# A nanobody against the helical face of an ImmA/IrrE peptidase

The surface covered by this nanobody was a mostly helical face of an ImmA/IrrE family metallo-endopeptidase from Eubacteriales. Methionine, leucine and tyrosine side chains formed a nonpolar patch there, bordered by charged residues.

Target sequence: MSLCEVVEKDSVIAELVDLGKRKDLEIIIKPFKSRARGLMVGKTIAIRKGLSIEEMRYTLAHEMAHAYLHSDKGNTIFSEKHSEYEEQADRAAMMLLDLLEKKKALN

Starting nanobody: QVQLQESGGGLVQAGGSLRLSCAASGSDVSTNSVTWYRQAPGKQREWVATMALTGAKLYASSVEGRFTLSRDNAKNTVYLQMNSLKPEDTAVYYCNLIDGLSEYWGQGTQVTVSS

In silico complex, binder last:
Amino acid sequence: MSLCEVVEKDSVIAELVDLGKRKDLEIIIKPFKSRARGLMVGKTIAIRKGLSIEEMRYTLAHEMAHAYLHSDKGNTIFSEKHSEYEEQADRAAMMLLDLLEKKKALN
Amino acid sequence: QVQLQESGGGLVQAGGSLRLSCAASGSDVSTNSVTWYRQAPGKQREWVATMALTGAKLYASSVEGRFTLSRDNAKNTVYLQMNSLKPEDTAVYYCNLIDGLSEYWGQGTQVTVSS
């Protein structure tokens, strides 16, 4: 399923993609050789092909959190603070998803 | 005021099972996201599993297939069933509830898995 198809089917993902565009991020879906669900390199978020809608929501929100919180840290996977950055991204992602889902319910 | 209380931790041999409970008051587990984190000694707290407010269940890859979330709305409680436990699952497990921009934490429950 392409990103365009997912955006048409899921309003939460559509909002996340719109937020990414506002941050000048490129979002792509591709096969991964590793078990990772997503990663961010520079201004590009890559999402693993074949994720469920709920997995894609979480993964995209998580990478968006890195873009907002850790954009000046370079590639954080090798940082001694990597686990701290991941924990921050997880909490921010859950908060973002909660807000987007509640926004949807109000409309 | 929102309060979370974890329970169900303890000492168990590898391969065993435990069920953790996160009982909430002041906020509904049925309409908010509830997340389990864990922190091993000397390590950063890490994500384990999330019961999204949609009812979707998400798991870290290290626990998928072994841990199962469930929810009892009448008791306002989220459960984490932990099966096939490994020594590396040893940690304090924390419950987290997010309600909009507000974030709430329990005190944690110790899980110790002996080899």
């Amino acid at each position: 399923m392409s990103l365009c198809e997912v955006v048409e089917k899921d309003s939460v993902i559509a909002e996340l993609v719109d937020l990414g565009k506002r941050k000048d991020l490129e979002i792509i879906i591709k096969p991964f050789k590793s078990r990772a669900r997503g990663l961010m390199v520079g201004k590009t978020i890559a999402i693993r092909k074949g994720l469920s809608i709920e997995e894609m929501r979480y993964t995209l929100a998580h990478e968006m959190a890195h873009a907002y919180l850790h954009s000046d840290k370079g590639n954080t996977i090798f940082s001694e603070k990597h686990s701290e950055y991941e924990e921050q991204a997880d909490r921010a992602a859950m908060m973002l998803l909660d807000l987007l889902e509640k926004k949807k319910a109000l409309n | 005021q929102v309060q979370l209380q974890e329970s169900g931790g303890g000492l168990v041999q590898a391969g065993g099972s435990l069920r953790l409970s996160c009982a909430a008051s002041g906020s509904d587990v049925s309409t908010n996201s509830v997340t389990w984190y864990r922190q091993a000694p000397g390590k950063q707290r890490e994500w384990v599993a999330t019961m999204a407010l949609t009812g979707a269940k998400l798991y870290a890859s290290s626990v998928e297939g072994r841990f199962t979330l469930s929810r009892d709305n009448a008791k306002n409680t989220v459960y984490l069933q932990m099966n096939s436990l490994k020594p590396e699952d040893t940690a304090v497990y924390y419950c987290n509830l997010i309600d909009g921009l507000s974030e709430y934490w329990g005190q944690g429950t110790q899980v110790t898995v002996s080899s």

Target M94 and M95 lay in the middle, with R91 to one side, D98, E101 and K102 to the other, and E54, E55 and Y58 on a neighbouring helix. Numbering is sequential along each chain and follows no antibody convention. All structures were predicted, and all changes in binding were computed from them rather than measured. Each mutant was made from the best design so far, the incumbent, and compared with it.

## The central helix and its neighbour

The first mutant, D99T, replaced a CDR3 aspartate that formed a salt bridge with target K102. It was predicted to bind far worse, and no reliable binding pose emerged. Threonine is uncharged and branches close to the backbone, so either the lost charge pair or a change in loop shape may have been responsible.

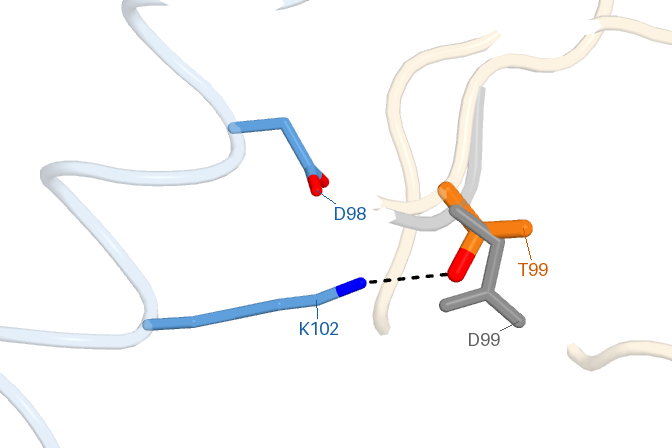
D99T beside target D98 and K102, with the old side chain in gray, the new one in orange and target residues in blue. Dashes in these pictures mark polar contacts in a single prediction; the text follows the consensus of the predictions, so the two can differ.

T35M lengthened a CDR1 side chain that only grazed target M94. The predicted effect was strongly negative. The nanobody could not be placed with confidence, perhaps because methionine needed more room than the threonine's light contact suggested.

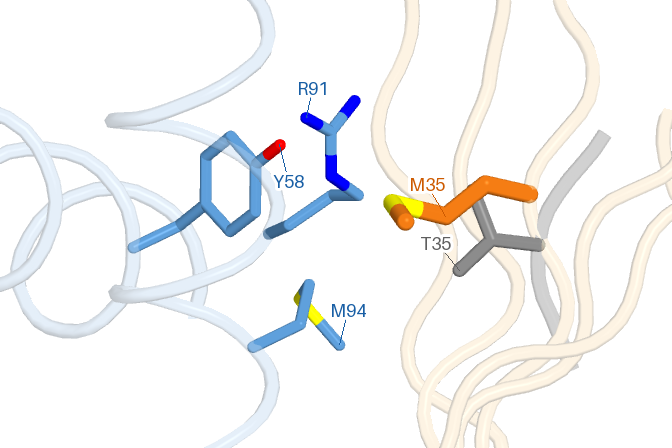
T35M with target Y58, R91 and M94.

In CDR2, L58I exchanged a leucine lying against target E54, E55 and Y58 for its isomer. The mutant ranked lower. Isoleucine met the same residues, while elsewhere binder D99 came close to the likewise negative target D98. That repulsion, or a less comfortable fit of the differently branched side chain, could account for the decline.

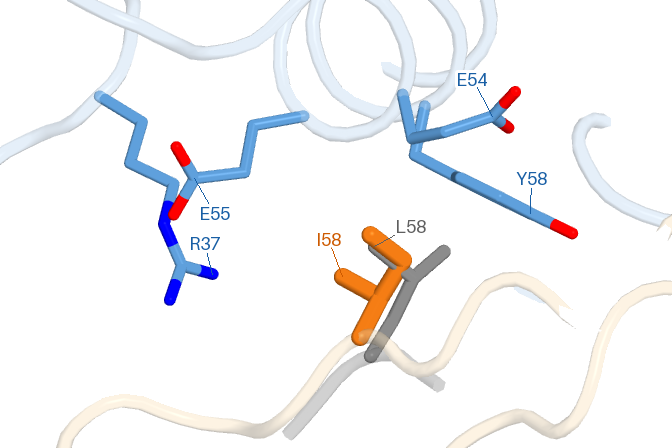
L58I among target R37, E54, E55 and Y58.

L53G/I98L altered a CDR2 leucine that rested on target D98 and E101, together with a CDR3 isoleucine that met M94, M95 and D98. The modelled interface deteriorated sharply, leaving no dependable pose. Glycine removes a side chain and loosens the backbone, a plausible cost, but its effect could not be separated from that of I98L.

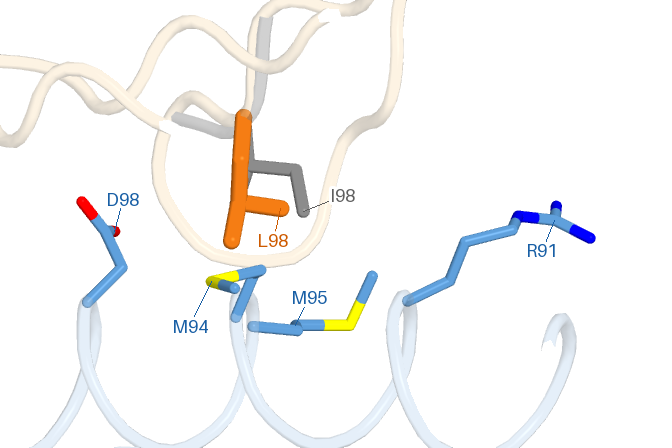
I98L laid onto the earlier design's pose, with target R91, M94, M95 and D98.

L58F/G100V enlarged both the leucine facing target E54, E55 and Y58 and a CDR3 glycine whose backbone hydrogen-bonded to target D98. This was a far poorer predicted binder, with an uncertain position on the target. The ring might have crowded the neighbouring helix, or valine might have restricted the CDR3 backbone.

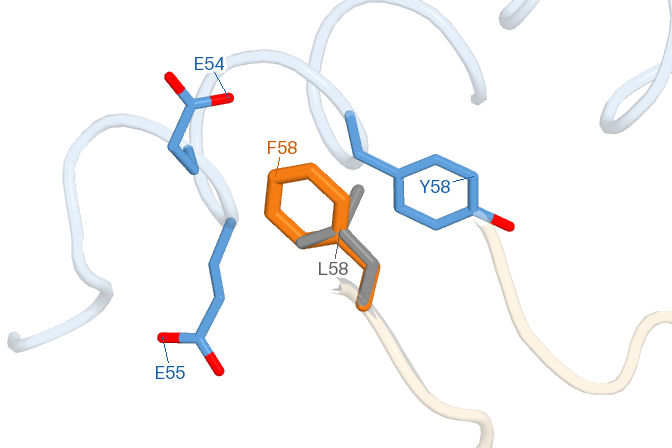
L58F superimposed on the earlier design's pose, with target E54, E55 and Y58.

## The charged rim

T31I made a CDR1 residue at the edge of the site nonpolar; the threonine had just brushed target K102. The mutant ranked lower and gave no trustworthy pose. So faint an original contact did little to explain the result.

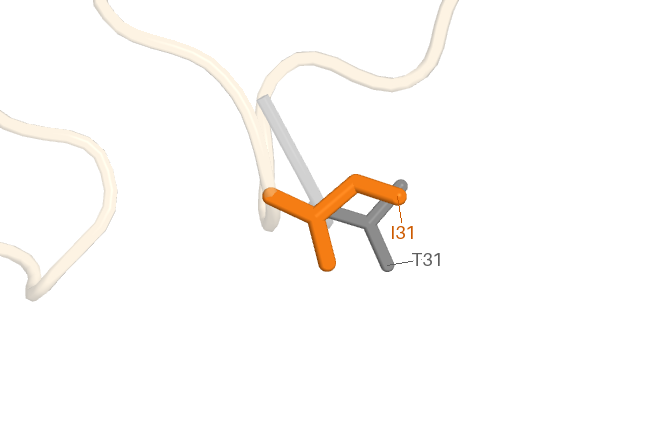
T31I, with no target residue near enough to be drawn.

S33N/D99E changed a CDR1 serine in marginal contact with target D98 and lengthened the aspartate paired with target K102. The predicted effect was negative, and the binding geometry was unresolved. Keeping the negative charge was evidently not enough in this pair, although either larger side chain could have disturbed the fit.

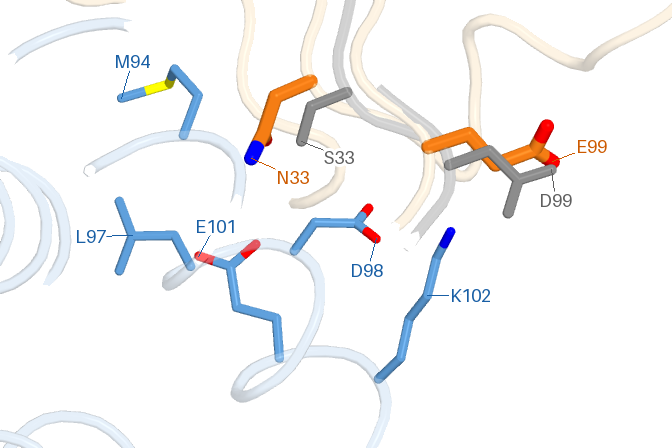
S33N/D99E with target M94, L97, D98, E101 and K102.

Both substitutions in T54S/L58E fell in CDR2, where the threonine touched target E101 and the leucine lay along E54, E55 and Y58. Predicted binding was much worse, with no convincing pose. A glutamate placed beside the target's glutamates would probably be repelled, though the loss of threonine's methyl group may also have mattered.

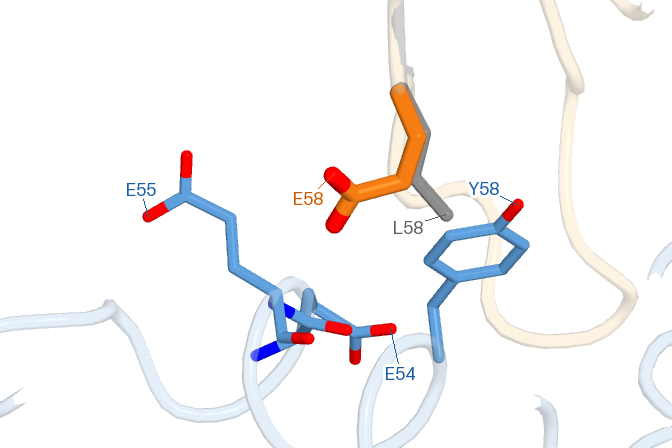
L58E laid onto the earlier design's pose, beside target E54, E55 and Y58.

T54N changed only the threonine next to target E101, giving it an amide side chain. It ranked far below the incumbent. No new contacts could be assigned reliably, but the longer, more polar asparagine may have fitted poorly where the compact threonine had sat.

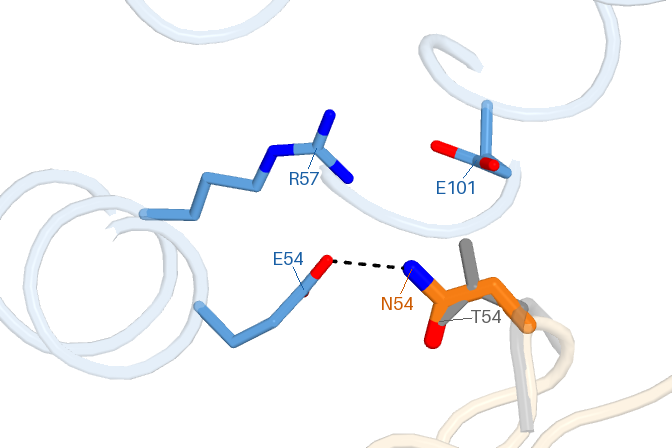
T54N near target E54, R57 and E101.

T54V kept the shape of that same threonine against target E101, exchanging its hydroxyl for a methyl group. The modelled interface deteriorated greatly, and the pose became uncertain. Taken with T54N, this suggested that the position needed both a compact shape and a hydroxyl suited to its charged surroundings.

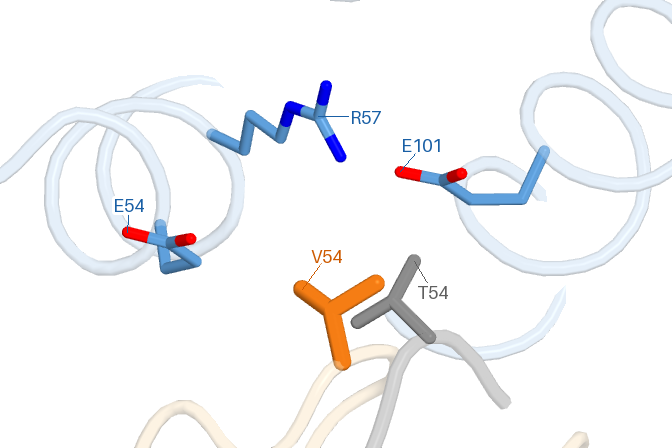
T54V near target E54, R57 and E101.

## The flanks and the methionine patch

Y59W/S102K combined a change at a CDR2 tyrosine, whose backbone hydrogen-bonded to target R37, with one at a CDR3 serine that had no lasting target contact. The mutant ranked higher and became the incumbent.

Binder W59 kept the backbone bond, and the new lysine lightly touched target M95. Binder R45 lost its close packing against target E87, and binder G100 its bond to D98. These contacts did not explain the gain. An added positive charge may have suited the acid-rich surface, but neither substitution was tested alone.

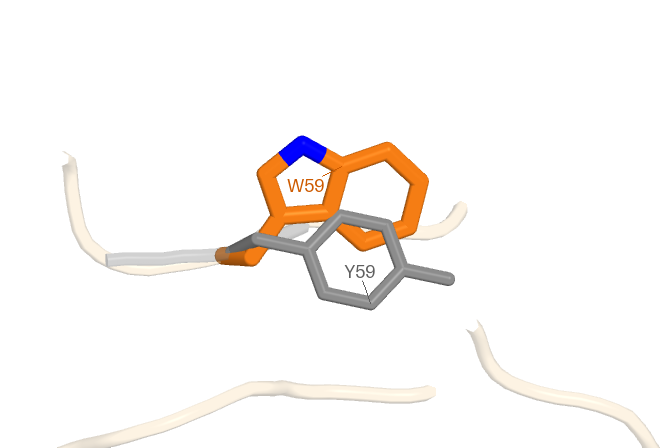
Y59W, with no target residue close enough to be shown.

On this background, T50I/L53H replaced a CDR2 threonine touching target M94 and the leucine that now spanned target D98, E101 and K102. It was a much poorer predicted binder and could not be positioned reliably. Isoleucine may have crowded the methionine, or histidine may have matched the rim less well than leucine.

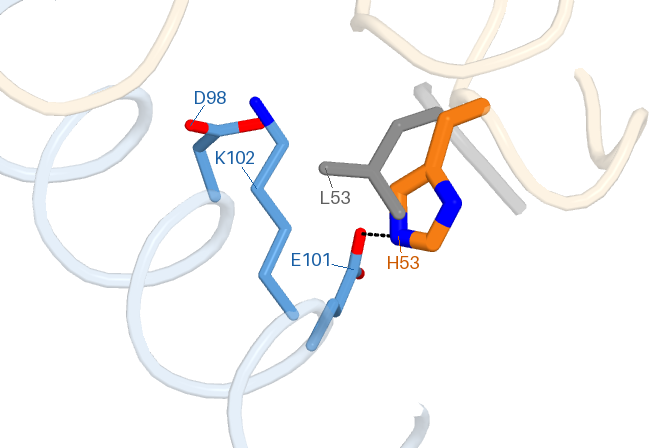
L53H facing target D98, E101 and K102.

A52F put an aromatic ring on a CDR2 alanine that had made no consistent contact with the target. The modelled interface improved, and the substitution was carried forward. Binder F52 lay against target M94 and L97, so the benefit probably came from covering nonpolar surface that alanine was too short to reach. Because it was the only substitution, the gain could be assigned to it.

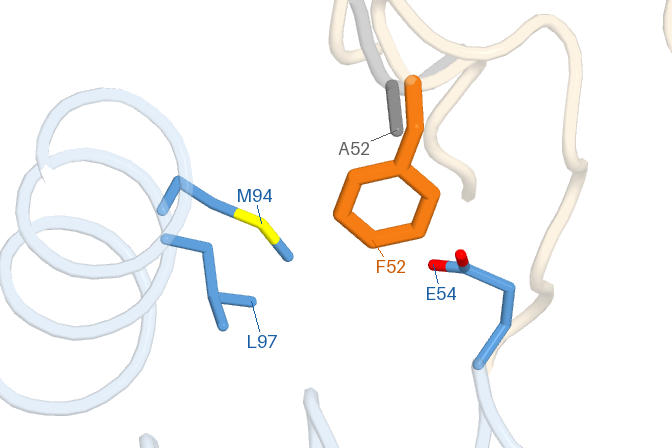
A52F with target E54, M94 and L97.

In CDR3, I98F/G100S changed the isoleucine lying over target M94, M95 and D98 and the glycine, which by then only skimmed target K102. The mutant was predicted to bind better and took over as incumbent.

Binder F98 settled against target R91 and M95, whereas S100 found no regular partner. A phenyl ring can lie favorably along both arginine and methionine, which offered a possible reason, though the serine might also have contributed through loop shape. The salt bridge from binder D99 to target K102 disappeared, so that pairing was dispensable in this setting.

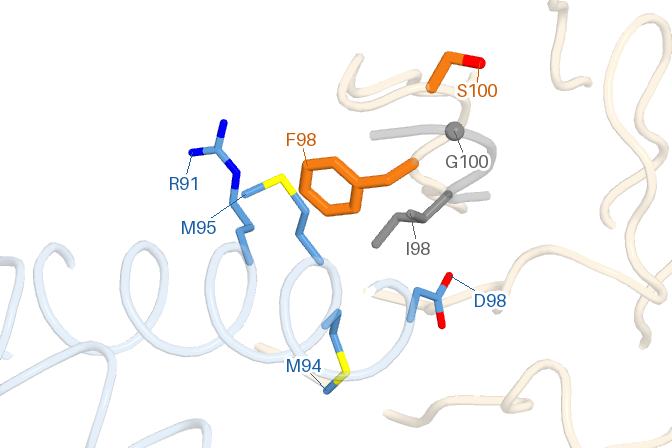
I98F/G100S with target R91, M94, M95 and D98.

## The surfaces facing CDR1 and CDR2

L58Y introduced tyrosine where the binder's leucine now contacted target R37, E55 and Y58. The mutant ranked far lower, without a credible pose. Every mutant that replaced this leucine, whether with an isomer, an acid or a ring, had lost ground. Although some carried a second substitution, the pattern suggested a site closely matched to leucine's shape.

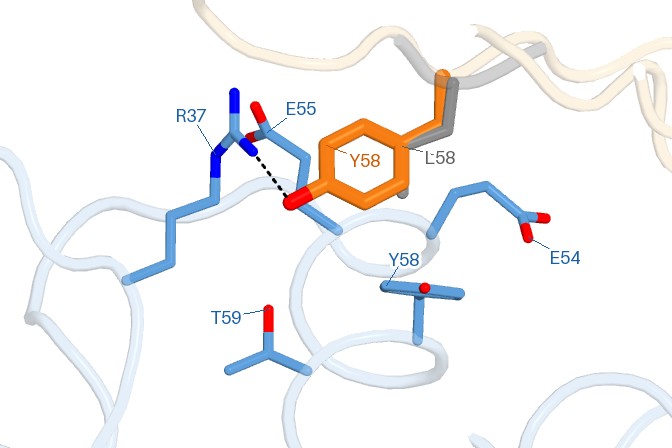
Binder L58Y among target R37, E54, E55, Y58 and T59.

S33Y enlarged the CDR1 serine, which in the incumbent hydrogen-bonded to target D98 through both backbone and side chain. The predicted effect was large and negative. The tyrosine hydrogen-bonded to target R57 and E101 and pressed against M94, L97 and E101, but the bonds to D98 were gone.

Binder F52 shifted from target M94 and L97 to E54, binder W47 lost M94, and binder F98 picked up D98. The tyrosine seemed to have made its contacts by displacing neighbours that served the interface better.

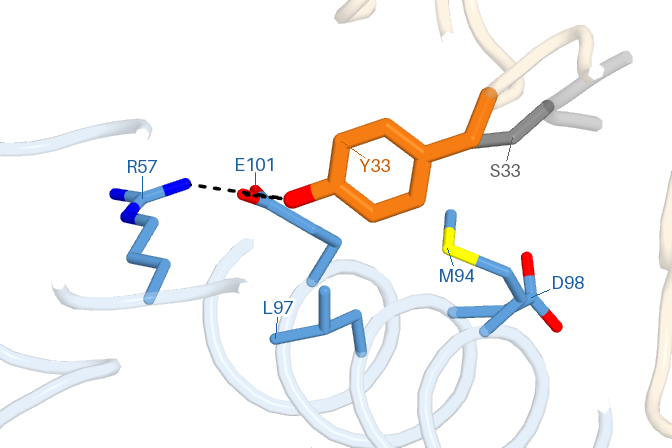
S33Y with target R57, M94, L97, D98 and E101.

S33K placed a long, positive side chain at the same serine, the hydrogen-bond partner of target D98. The modelled interface deteriorated severely. Lysine touched target M94 and formed a salt bridge with E101; binder E64 also gained a bridge to target R35, and binder F98 a contact with D98.

However, the serine's bonds were lost, binder F52 again left M94 and L97, and binder L53 left E101. The new charge pairs apparently could not repay those losses.

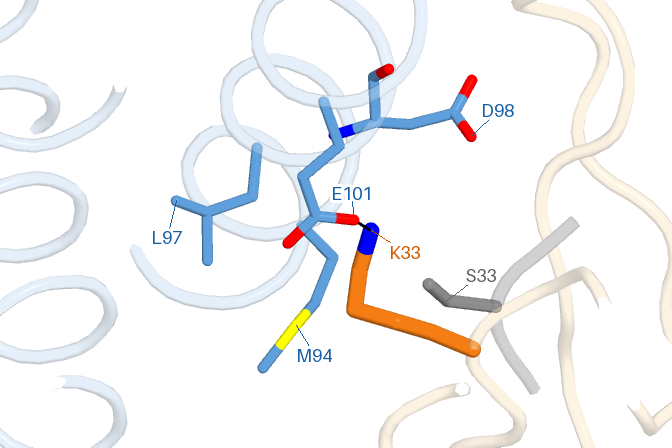
S33K with target M94, L97, D98 and E101.

F52L/L53F swapped adjacent CDR2 residues, the phenylalanine on target M94 and L97 and the leucine on D98, E101 and K102. The mutant was predicted to bind far worse, and its placement was unreliable. Composition was unchanged, so position presumably mattered: leucine may have covered the nonpolar patch less fully, or the ring may have fitted badly on the rim.

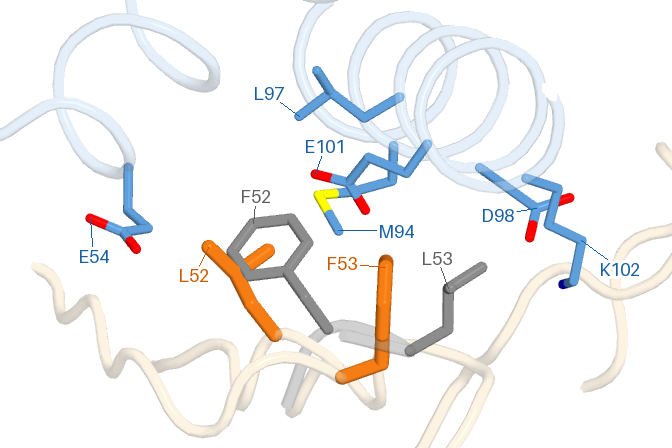
F52L/L53F with target E54, M94, L97, D98, E101 and K102.

S33F/L101S replaced the serine bonded to target D98 and a CDR3 leucine resting on target L99. It ranked much lower, and no well-defined complex emerged. Phenylalanine may have caused crowding like that inferred for tyrosine, while the new serine probably gave up a nonpolar contact. Their separate costs remained unknown.

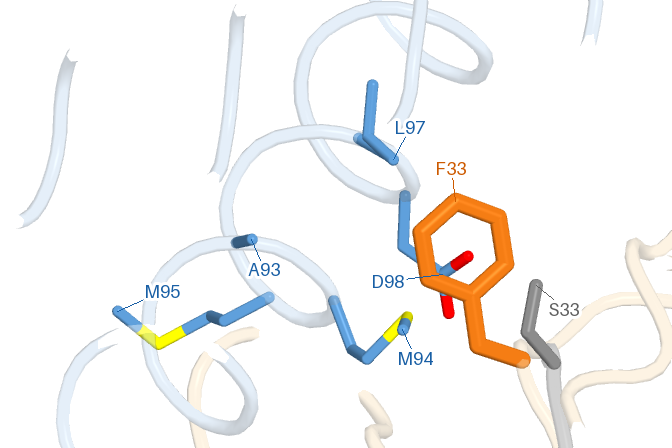
S33F laid onto the earlier design's pose, with target A93, M94, M95, L97 and D98.

## The whole interface

The best design overall was A52F/Y59W/I98F/G100S/S102K. It ranked far higher than the starting nanobody, and its interface was predicted with confidence.

Final nanobody: QVQLQESGGGLVQAGGSLRLSCAASGSDVSTNSVTWYRQAPGKQREWVATMFLTGAKLWASSVEGRFTLSRDNAKNTVYLQMNSLKPEDTAVYYCNLFDSLKEYWGQGTQVTVSS

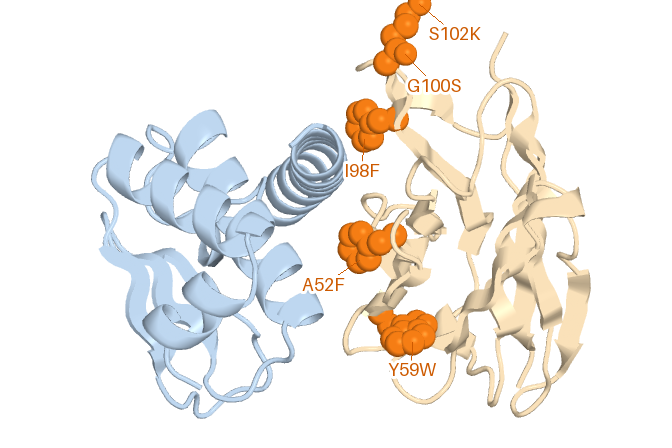
The final complex, with the target in pale blue, the binder in pale orange and side chains that differ from the start as orange spheres.

The predictions favored aromatic and nonpolar cover for the middle of the site. Binder W47, T50 and F52 gathered around target M94, with F52 extending to L97; binder F98 met R91 and M95, and binder L101 met L99. Only F52 had its benefit isolated, since F98 arrived with S100, just as W59 arrived with the binder's K102.

Around that centre, binder R45, E64 and E103 paired with the opposite charges of target E87, R37 and R91, respectively, and the binder's framework rings Y37 and W105 also lay against R91. These positions were never varied. In CDR1, the T31 backbone and N32 hydrogen-bonded to target K102.

Elsewhere on the binder, the predictions favored a small hydrogen-bonding serine at 33, threonine at 35 and 54, and leucine at 58 and, on the evidence of double mutants, at 53. They also preferred aspartate to threonine at 99 in the starting design. They argued against bulk at 33, 35 and 58, and against new contacts made at the expense of the packing on target M94 and L97 or the hydrogen bonds to target D98.